# Varying a nanobody against an IrrE N-terminal-like domain protein

The target, an IrrE N-terminal-like domain-containing protein from Alphaproteobacteria: MLDENISRASIPSRPRWDRARREADKLTEPYAKPPIPVHRIAEQSGVDVIFADFGRHAQTVSGFCDFKGAKLYVNRKDNTDRQSFTIAHELGHWILHRELFIAFPDRYPVLPRISAPNKADPLEKEANHFAAHLLVPDRLLSPIRNAAVPALARAFGVSATMMGFRVRNE

The starting binder, a 118-residue nanobody: QGQLVESGGGLVQPGGSLRLSCADAGDNFSDYDMAWYRQAPGKERELVARIFRLGIYDYADFVKGRFTISRDNAKSTLYLQMNSLKPEDTAMYYCAREEGPRNKYVYWGQGTRVTVSA

Predicted structure:
């Protein structure tokens, strides 16, 4: 029998959208207004955020998580909105996938990886969905949803592109 | 176990260079974050540089590009190349092996003294 946490979080054949959203909502519940302090939330979740120079990988890597070391590495040269998304995305892996990645390191190698991420990967889709709802919770978006996308993006500290997708995908 | 032994300290003139080494006698050097700290007389111990187990670096602001941390996992050795030394760099320098959240579980070496004076 594999690790008990692995059997609960078994390798999904498709994204667990509802779980990703609910776990993000739990973390943002204490915050009454944007922007969401994603760096603080990550550290309160037991992972340290390190803004780092990636050297030869600086143009291709936005960030990664060392699950055994409990560190989130974020490209120091990225702009603030991109850094916030990177933190939220990797925190999604920390919250949703940590025990799976630790249990099967050969199957889920720890970063940094240079290869392009597999966008069809259910785990990557879950981390993206988690990040979108963490940075832009429904309860904070709904009262001001009719505002222009650029204004919403500024209020939540995310890119206009990301906010556009978030508004369409509730 | 896993004693840490620093070497390479000494007396140097301002503008000079020193290379500190820290040998880890333990078996699991590559599993740890490693760091250099320093403590000047009458001051609190402060972080100089950290190299995480996967090779990412972090430097204190006062380093300003003058020092370079590195590790050799095959030799279980941590290094600090110190260039452009200033009198305010005078301190006892400690090697540290760290783990856990916020690197809170720390094993300290004995230290090596660095003195920068004319």
């Amino acid at each position: 029998m594999l690790d008990e946490n692995i059997s609960r979080a078994s390798i999904p054949s498709r994204p667990r959208w509802d779980r990703a959203r609910r776990e993000a909502d739990k973390l943002t519940e204490p915050y009454a207004k944007p922007p969401i302090p994603v760096h603080r939330i990550a550290e309160q979740s037991g992972v340290d955020v390190i803004f780092a120079d990636f050297g030869r990988h600086a143009q291709t890597v936005s960030g990664f998580c060392d699950f055994k070391g409990a560190k989130l590495y974020v490209n120091r040269k990225d702009n603030t909105d991109r850094q916030s998304f990177t933190i939220a995305h990797e925190l999604g892996h920390w919250i949703l996938h940590r025990e799976l990645f630790i249990a099967f390191p050969d199957r889920y190698p720890v970063l940094p990886r240079i290869s392009a991420p597999n966008k069809a990967d259910p785990l990557e889709k879950e981390a993206n969905h988690f990040a979108a709802h963490l940075l832009v919770p429904d309860r904070l978006l709904s009262p001001i949803r009719n505002a222009a996308v650029p204004a919403l993006a500024r209020a939540f500290g995310v890119s206009a592109t990301m906010m556009g997708f978030r508004v369409r995908n509730e | 176990q896993g004693q840490l032994v620093e070497s390479g300290g000494g007396l140097v003139q301002p503008g000079g260079s020193l290379r500190l080494s820290c040998a880890d006698a333990g078996d699991n050097f590559s599993d740890y974050d490693m760091a250099w700290y320093r403590q000047a007389p009458g001051k609190e111990r402060e972080l100089v540089a950290r190299i995480f187990r996967l090779g990412i670096y972090d430097y204190a602001d006062f380093v300003k590009g003058r020092f370079t941390i590195s590790r050799d996992n095959a030799k279980s050795t941590l290094y600090l190349q110190m260039n452009s030394l200033k009198p305010e760099d005078t301190a006892m320098y400690y090697c540290a092996r760290e783990e856990g959240p916020r690197n809170k579980y720390v094993y300290w070496g004995q230290g090596t003294r660095v003195t920068v004076s004319a």

The site lies mostly on target strands, where hydrophobic I50, F64 and Y73 sit among charged D48, D66 and K71. All three binder loops, CDR1 to CDR3, reach it. Numbering runs sequentially along each chain, and residues belong to the binder unless marked as the target's.

Every structure and outcome here is computed, and none is measured in an assay. Each step changes the current lead, the best design so far.

## Charged contacts and CDR3

The first step changes D to E at position 33 in CDR1 and D to E at position 58 in CDR2. D33 forms a salt bridge with target K71, while D58 grazes target R76. Per the model, the pair probably impairs recognition of the target, and it is dropped. The binder cannot be placed reliably. Both charges survive, so the added length may be at fault, though at which position is unclear.

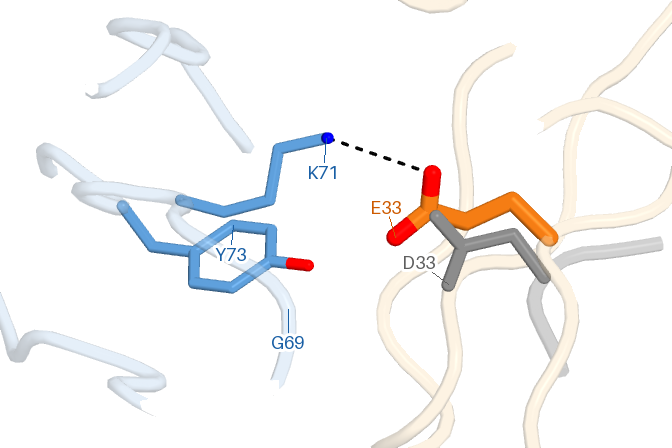
D to E at position 33, with the old side chain gray, the new one orange, and target G69, K71 and Y73 blue. In every panel, a dashed line is a polar contact in that particular model; a bond that most other predictions lack is treated as absent in the text.

Next come P to K at position 101 and R to K at position 102, in CDR3. P101 brushes target D48, to which R102 makes a backbone hydrogen bond. If both changes are applied, binding is predicted to go up, and this variant becomes the current lead. Both lysines form salt bridges with target E43. K101 also bonds to that residue's backbone and pairs with target D48, while K102 retains the backbone bond. Flexible cations plausibly suit this acidic patch, but neither change can claim sole credit.

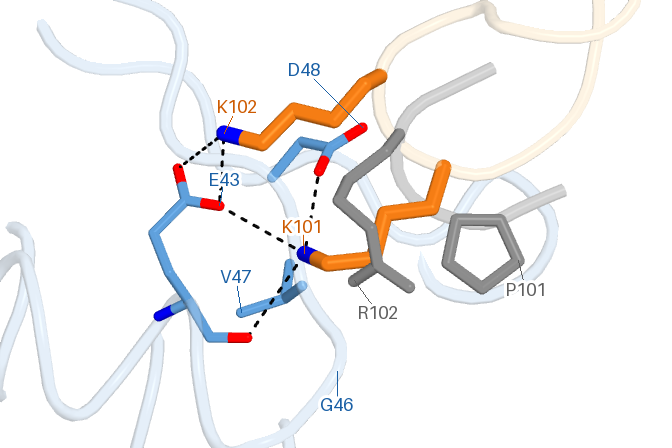
P to K at position 101 and R to K at position 102, beside target E43 and D48.

The following step combines Y to F at position 57 in CDR2 with G to A at position 100 in CDR3. Y57 lightly contacts target D53, and the G100 backbone hydrogen-bonds to target K71. The variant is expected to bind far more weakly than the current lead and is set aside. No dependable arrangement emerges. An added methyl could disturb a backbone shape that needs glycine, but this step cannot separate the changes.

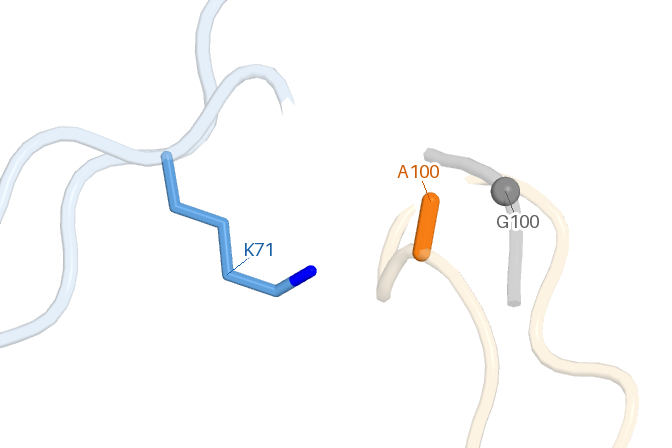
G to A at position 100, with target K71.

## CDR2 and the aromatic patch

I to P at position 56 alters a CDR2 residue resting against target F54, F64 and Y73. The modelled complex is likely far tighter than with the current lead, so P56 is carried forward. Proline keeps the same aromatic partners. L54 now also meets target F64, and Y57 settles against target D53 with a backbone-to-backbone hydrogen bond, although K101 loses its bond to the backbone of target E43. Proline restricts backbone rotation and may hold CDR2 in a shape that fits the target strand.

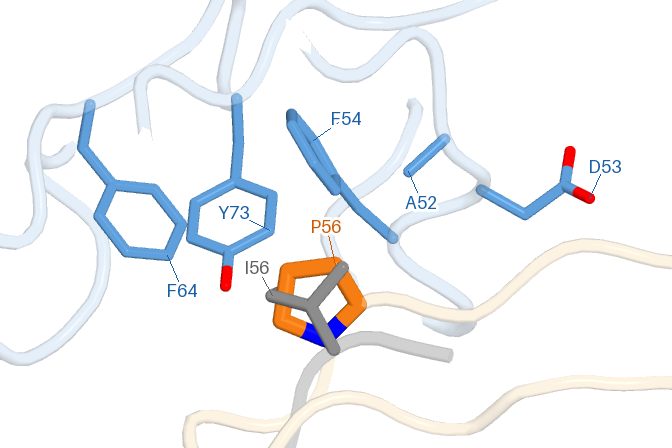
I to P at position 56, among target D53, F54, F64 and Y73.

F to V at position 52 replaces a CDR2 ring that lies against target I50, K71 and Y73. The change is predicted to be strongly unfavorable for binding, and F52 stays. The model finds no convincing placement, perhaps because valine is too short to cover that surface.

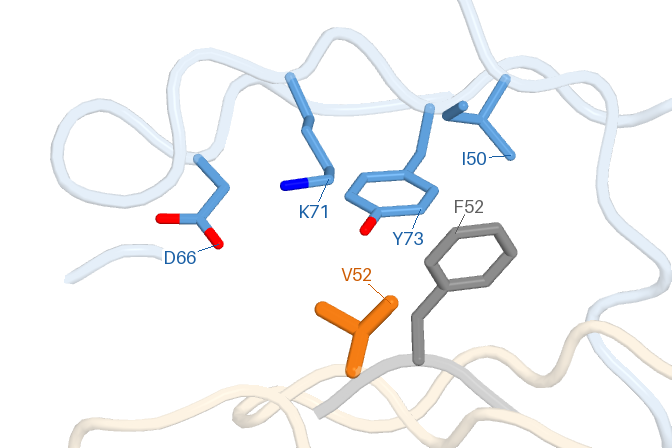
F to V at position 52, with target I50, D66, K71 and Y73.

## Polar contacts of CDR2 and CDR3

This step pairs R to K at position 53 in CDR2 with N to Y at position 103 in CDR3. R53 forms a salt bridge with target D66, and N103 hydrogen-bonds to target K71. The computed call is greatly weakened binding, so the current lead stands. K53 keeps the bridge, but Y103 only skims target I50 and K71, and Y57 loses a hydrogen bond to the backbone of target G55. The missing N103 bond is a plausible contributor.

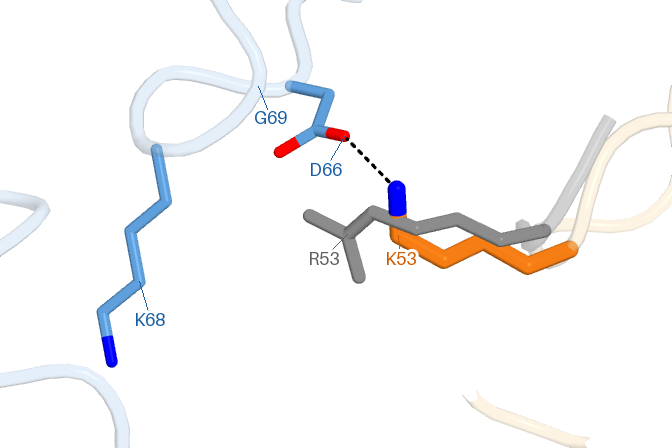
R to K at position 53, near target D66, K68 and G69.

R to Y at position 53 puts an aromatic ring in place of the partner of target D66. According to the model, this probably impairs recognition, and R53 is retained. The binder shifts, with Y53 lying against target R113, and the bonds from Y57 to target G55 and from G100 to target K71 disappear. Losing the positive charge may release an anchor.

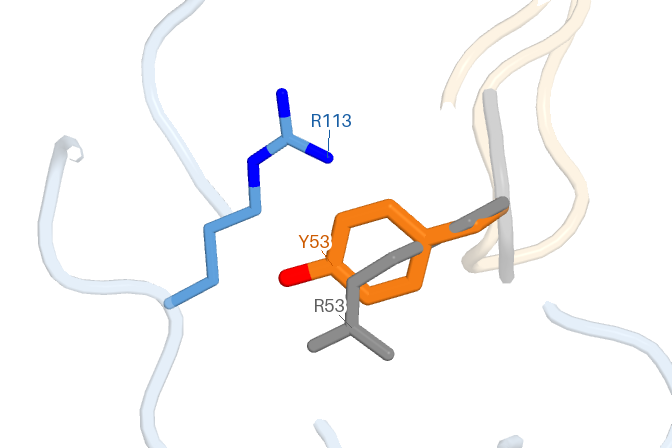
R to Y at position 53, with target R113 and the old binder overlaid on the new pose.

N to S at position 103 shortens the side chain that bonds to target K71. With serine there, binding is expected to go down, so N103 stays. S103 has no stable target contact, and new packing between K102 and target D48 apparently does not compensate. Serine can form hydrogen bonds but probably lacks the reach.

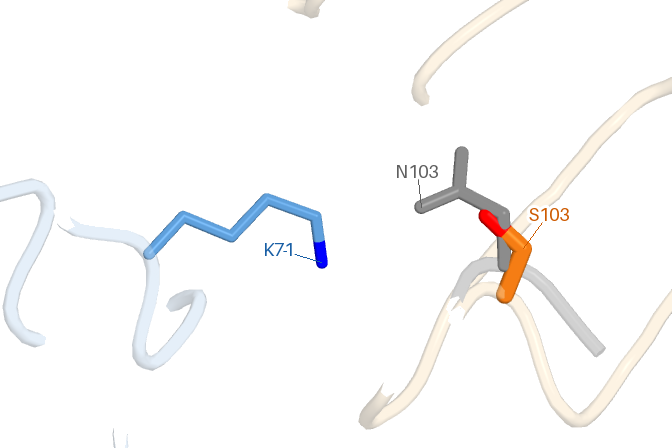
N to S at position 103, with target K71.

Y to G at position 57 removes the ring from a residue that lies against target D53 and G55 and bonds to both backbones. This variant is predicted to show much weaker binding than the current lead and is discarded. The binder shifts, and G57 hardly meets target D53. Lost packing and a looser backbone may together undo the pairing with the strand.

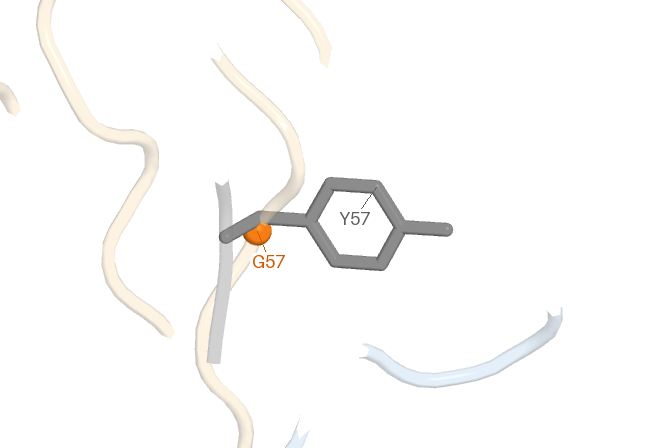
Y to G at position 57, with the old binder overlaid on the new pose and no target residue near enough to draw.

R to L at position 53 offers target D66 a hydrophobic neighbor in place of its salt-bridge partner. The predicted complex is likely far looser, and the current lead is kept. The binder adopts a different pose, with L53 against target I114. As with tyrosine, an uncharged residue seems unable to hold the original orientation.

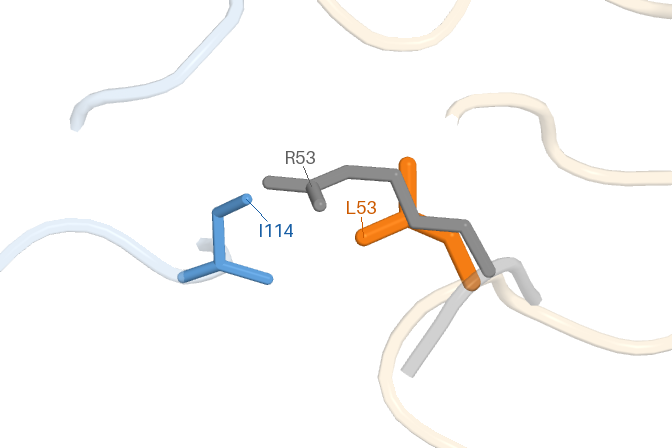
R to L at position 53, with target I114 and the old binder overlaid on the new pose.

Y to F at position 57, now alone, takes the hydroxyl off the ring lying on target D53 and G55. The change is computed to be about neutral for binding, so Y57 remains. F57 keeps the packing and the backbone bond to target D53, losing only the bond to target G55. The ring thus seems to matter more than the hydroxyl. This casts suspicion on A100 in the earlier pair, although that variant lacked P56.

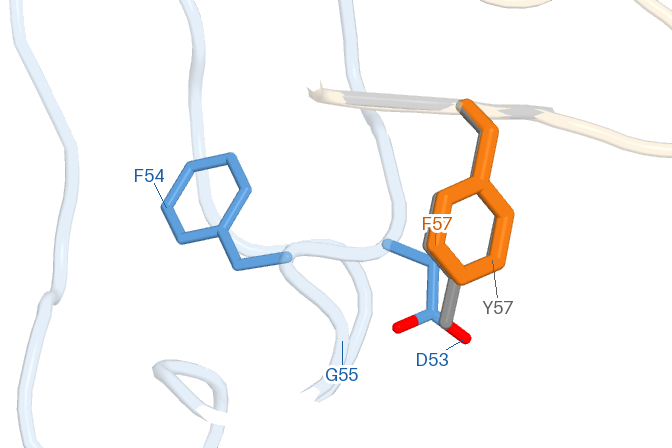
Y to F at position 57, along target D53, F54 and G55.

## Target K71 and the surrounding strands

D to Y at position 33 and N to W at position 103 together replace a salt bridge and a hydrogen bond to target K71. The model's call is binding much weaker than the current lead's, and neither change is kept. No trustworthy pose results. Bulky rings may crowd the lysine while depriving it of polar partners, though their separate effects are unknown.

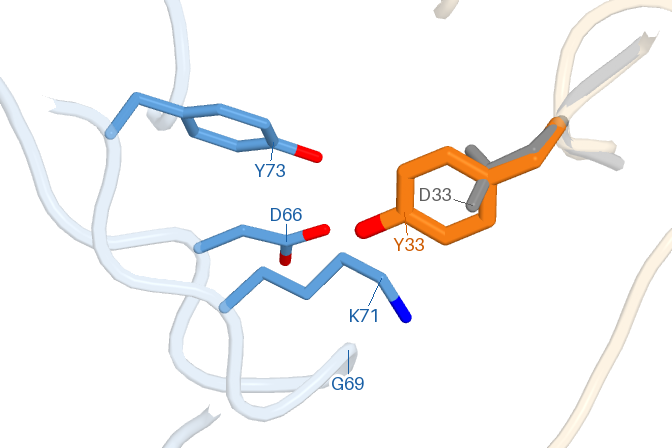
D to Y at position 33, overlaid on the earlier design's pose, with target D66, G69, K71 and Y73.

D to N at position 58 neutralizes a residue that, in the current lead, forms a salt bridge with target R76. Per the model, the change probably enhances recognition, and it is carried forward. N58 instead hydrogen-bonds to the backbone of target F51. A bond to a fixed strand may be worth more than a bridge to a mobile side chain.

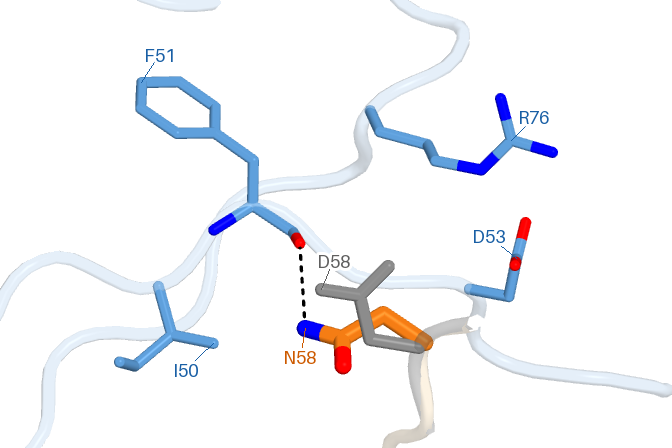
D to N at position 58, with target I50, F51, D53 and R76.

G to D at position 100 adds an acidic side chain where the backbone bonds to target K71. If it is applied, predicted binding falls sharply, so G100 stays. D100 finds no steady partner, K102 loses its links to target E43 and D48, and N103 loses its bond to target K71. CDR3 probably needs glycine's small size or flexibility, which would also fit the alanine result.

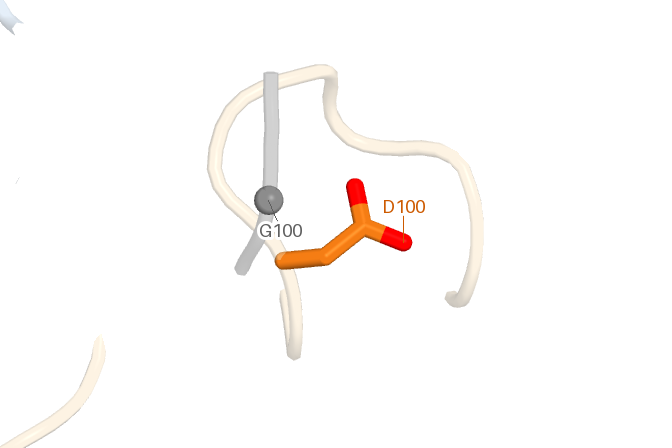
G to D at position 100, with no target residue near enough to draw.

R to K at position 53, this time alone, swaps the cation paired with target D66. The variant is expected to bind on par with the current lead, which keeps R53. K53 only grazes target D66, while K102 gains a salt bridge with target D48. Positive charge may matter more here than exact geometry. The result also implicates Y103 in the earlier pair, though the lead has since changed.

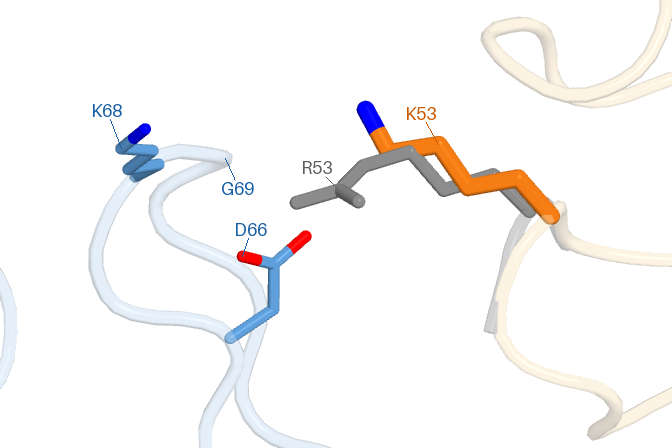
R to K at position 53, beside target D66, K68 and G69.

F to K at position 52 exchanges the ring against target I50, K71 and Y73 for a flexible cation. The modelled complex is likely much looser, and F52 is retained. The binder's placement becomes uncertain. As with valine, the ring's broad packing is presumably missed, and target K71 may also repel the new charge.

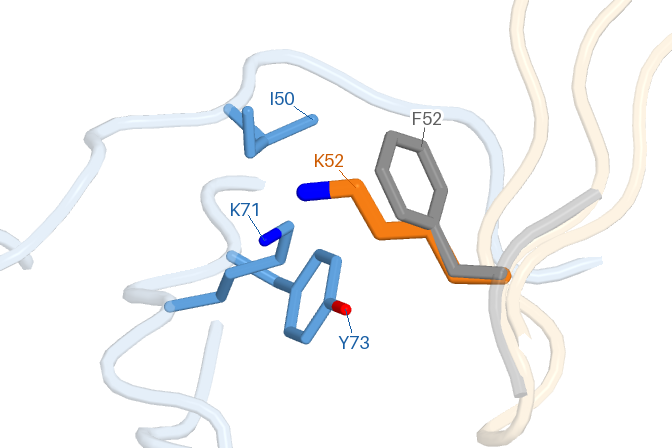
F to K at position 52, overlaid on the earlier design's pose, with target I50, K71 and Y73.

## The whole interface

The best design carries P56, N58, K101 and K102. It is predicted to bind far better than the start, with a confidently modelled interface.

Its sequence: QGQLVESGGGLVQPGGSLRLSCADAGDNFSDYDMAWYRQAPGKERELVARIFRLGPYNYADFVKGRFTISRDNAKSTLYLQMNSLKPEDTAMYYCAREEGKKNKYVYWGQGTRVTVSA

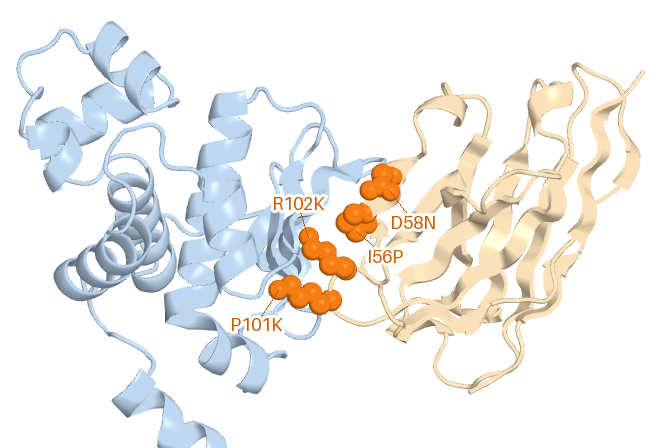
The final complex, with the target pale blue, the binder pale orange and side chains differing from the start as orange spheres.

The predictions favor a CDR2 that covers the target's hydrophobic patch with F52 and P56, then follows the target strand with an aromatic ring at position 57 and a neutral amide at 58. They favor a cation at 53 near target D66, and the lysine pair at 101 and 102 near target E43 and D48, with K102 holding the final contacts. Target K71 is best served by D33, N103 and the backbone of G100.

They disfavor losing the ring at 52 or 57, removing the charge at 53, adding a side chain at 100 and shortening N103. Larger residues at 33 and 103 also look risky, although these appear only in paired changes.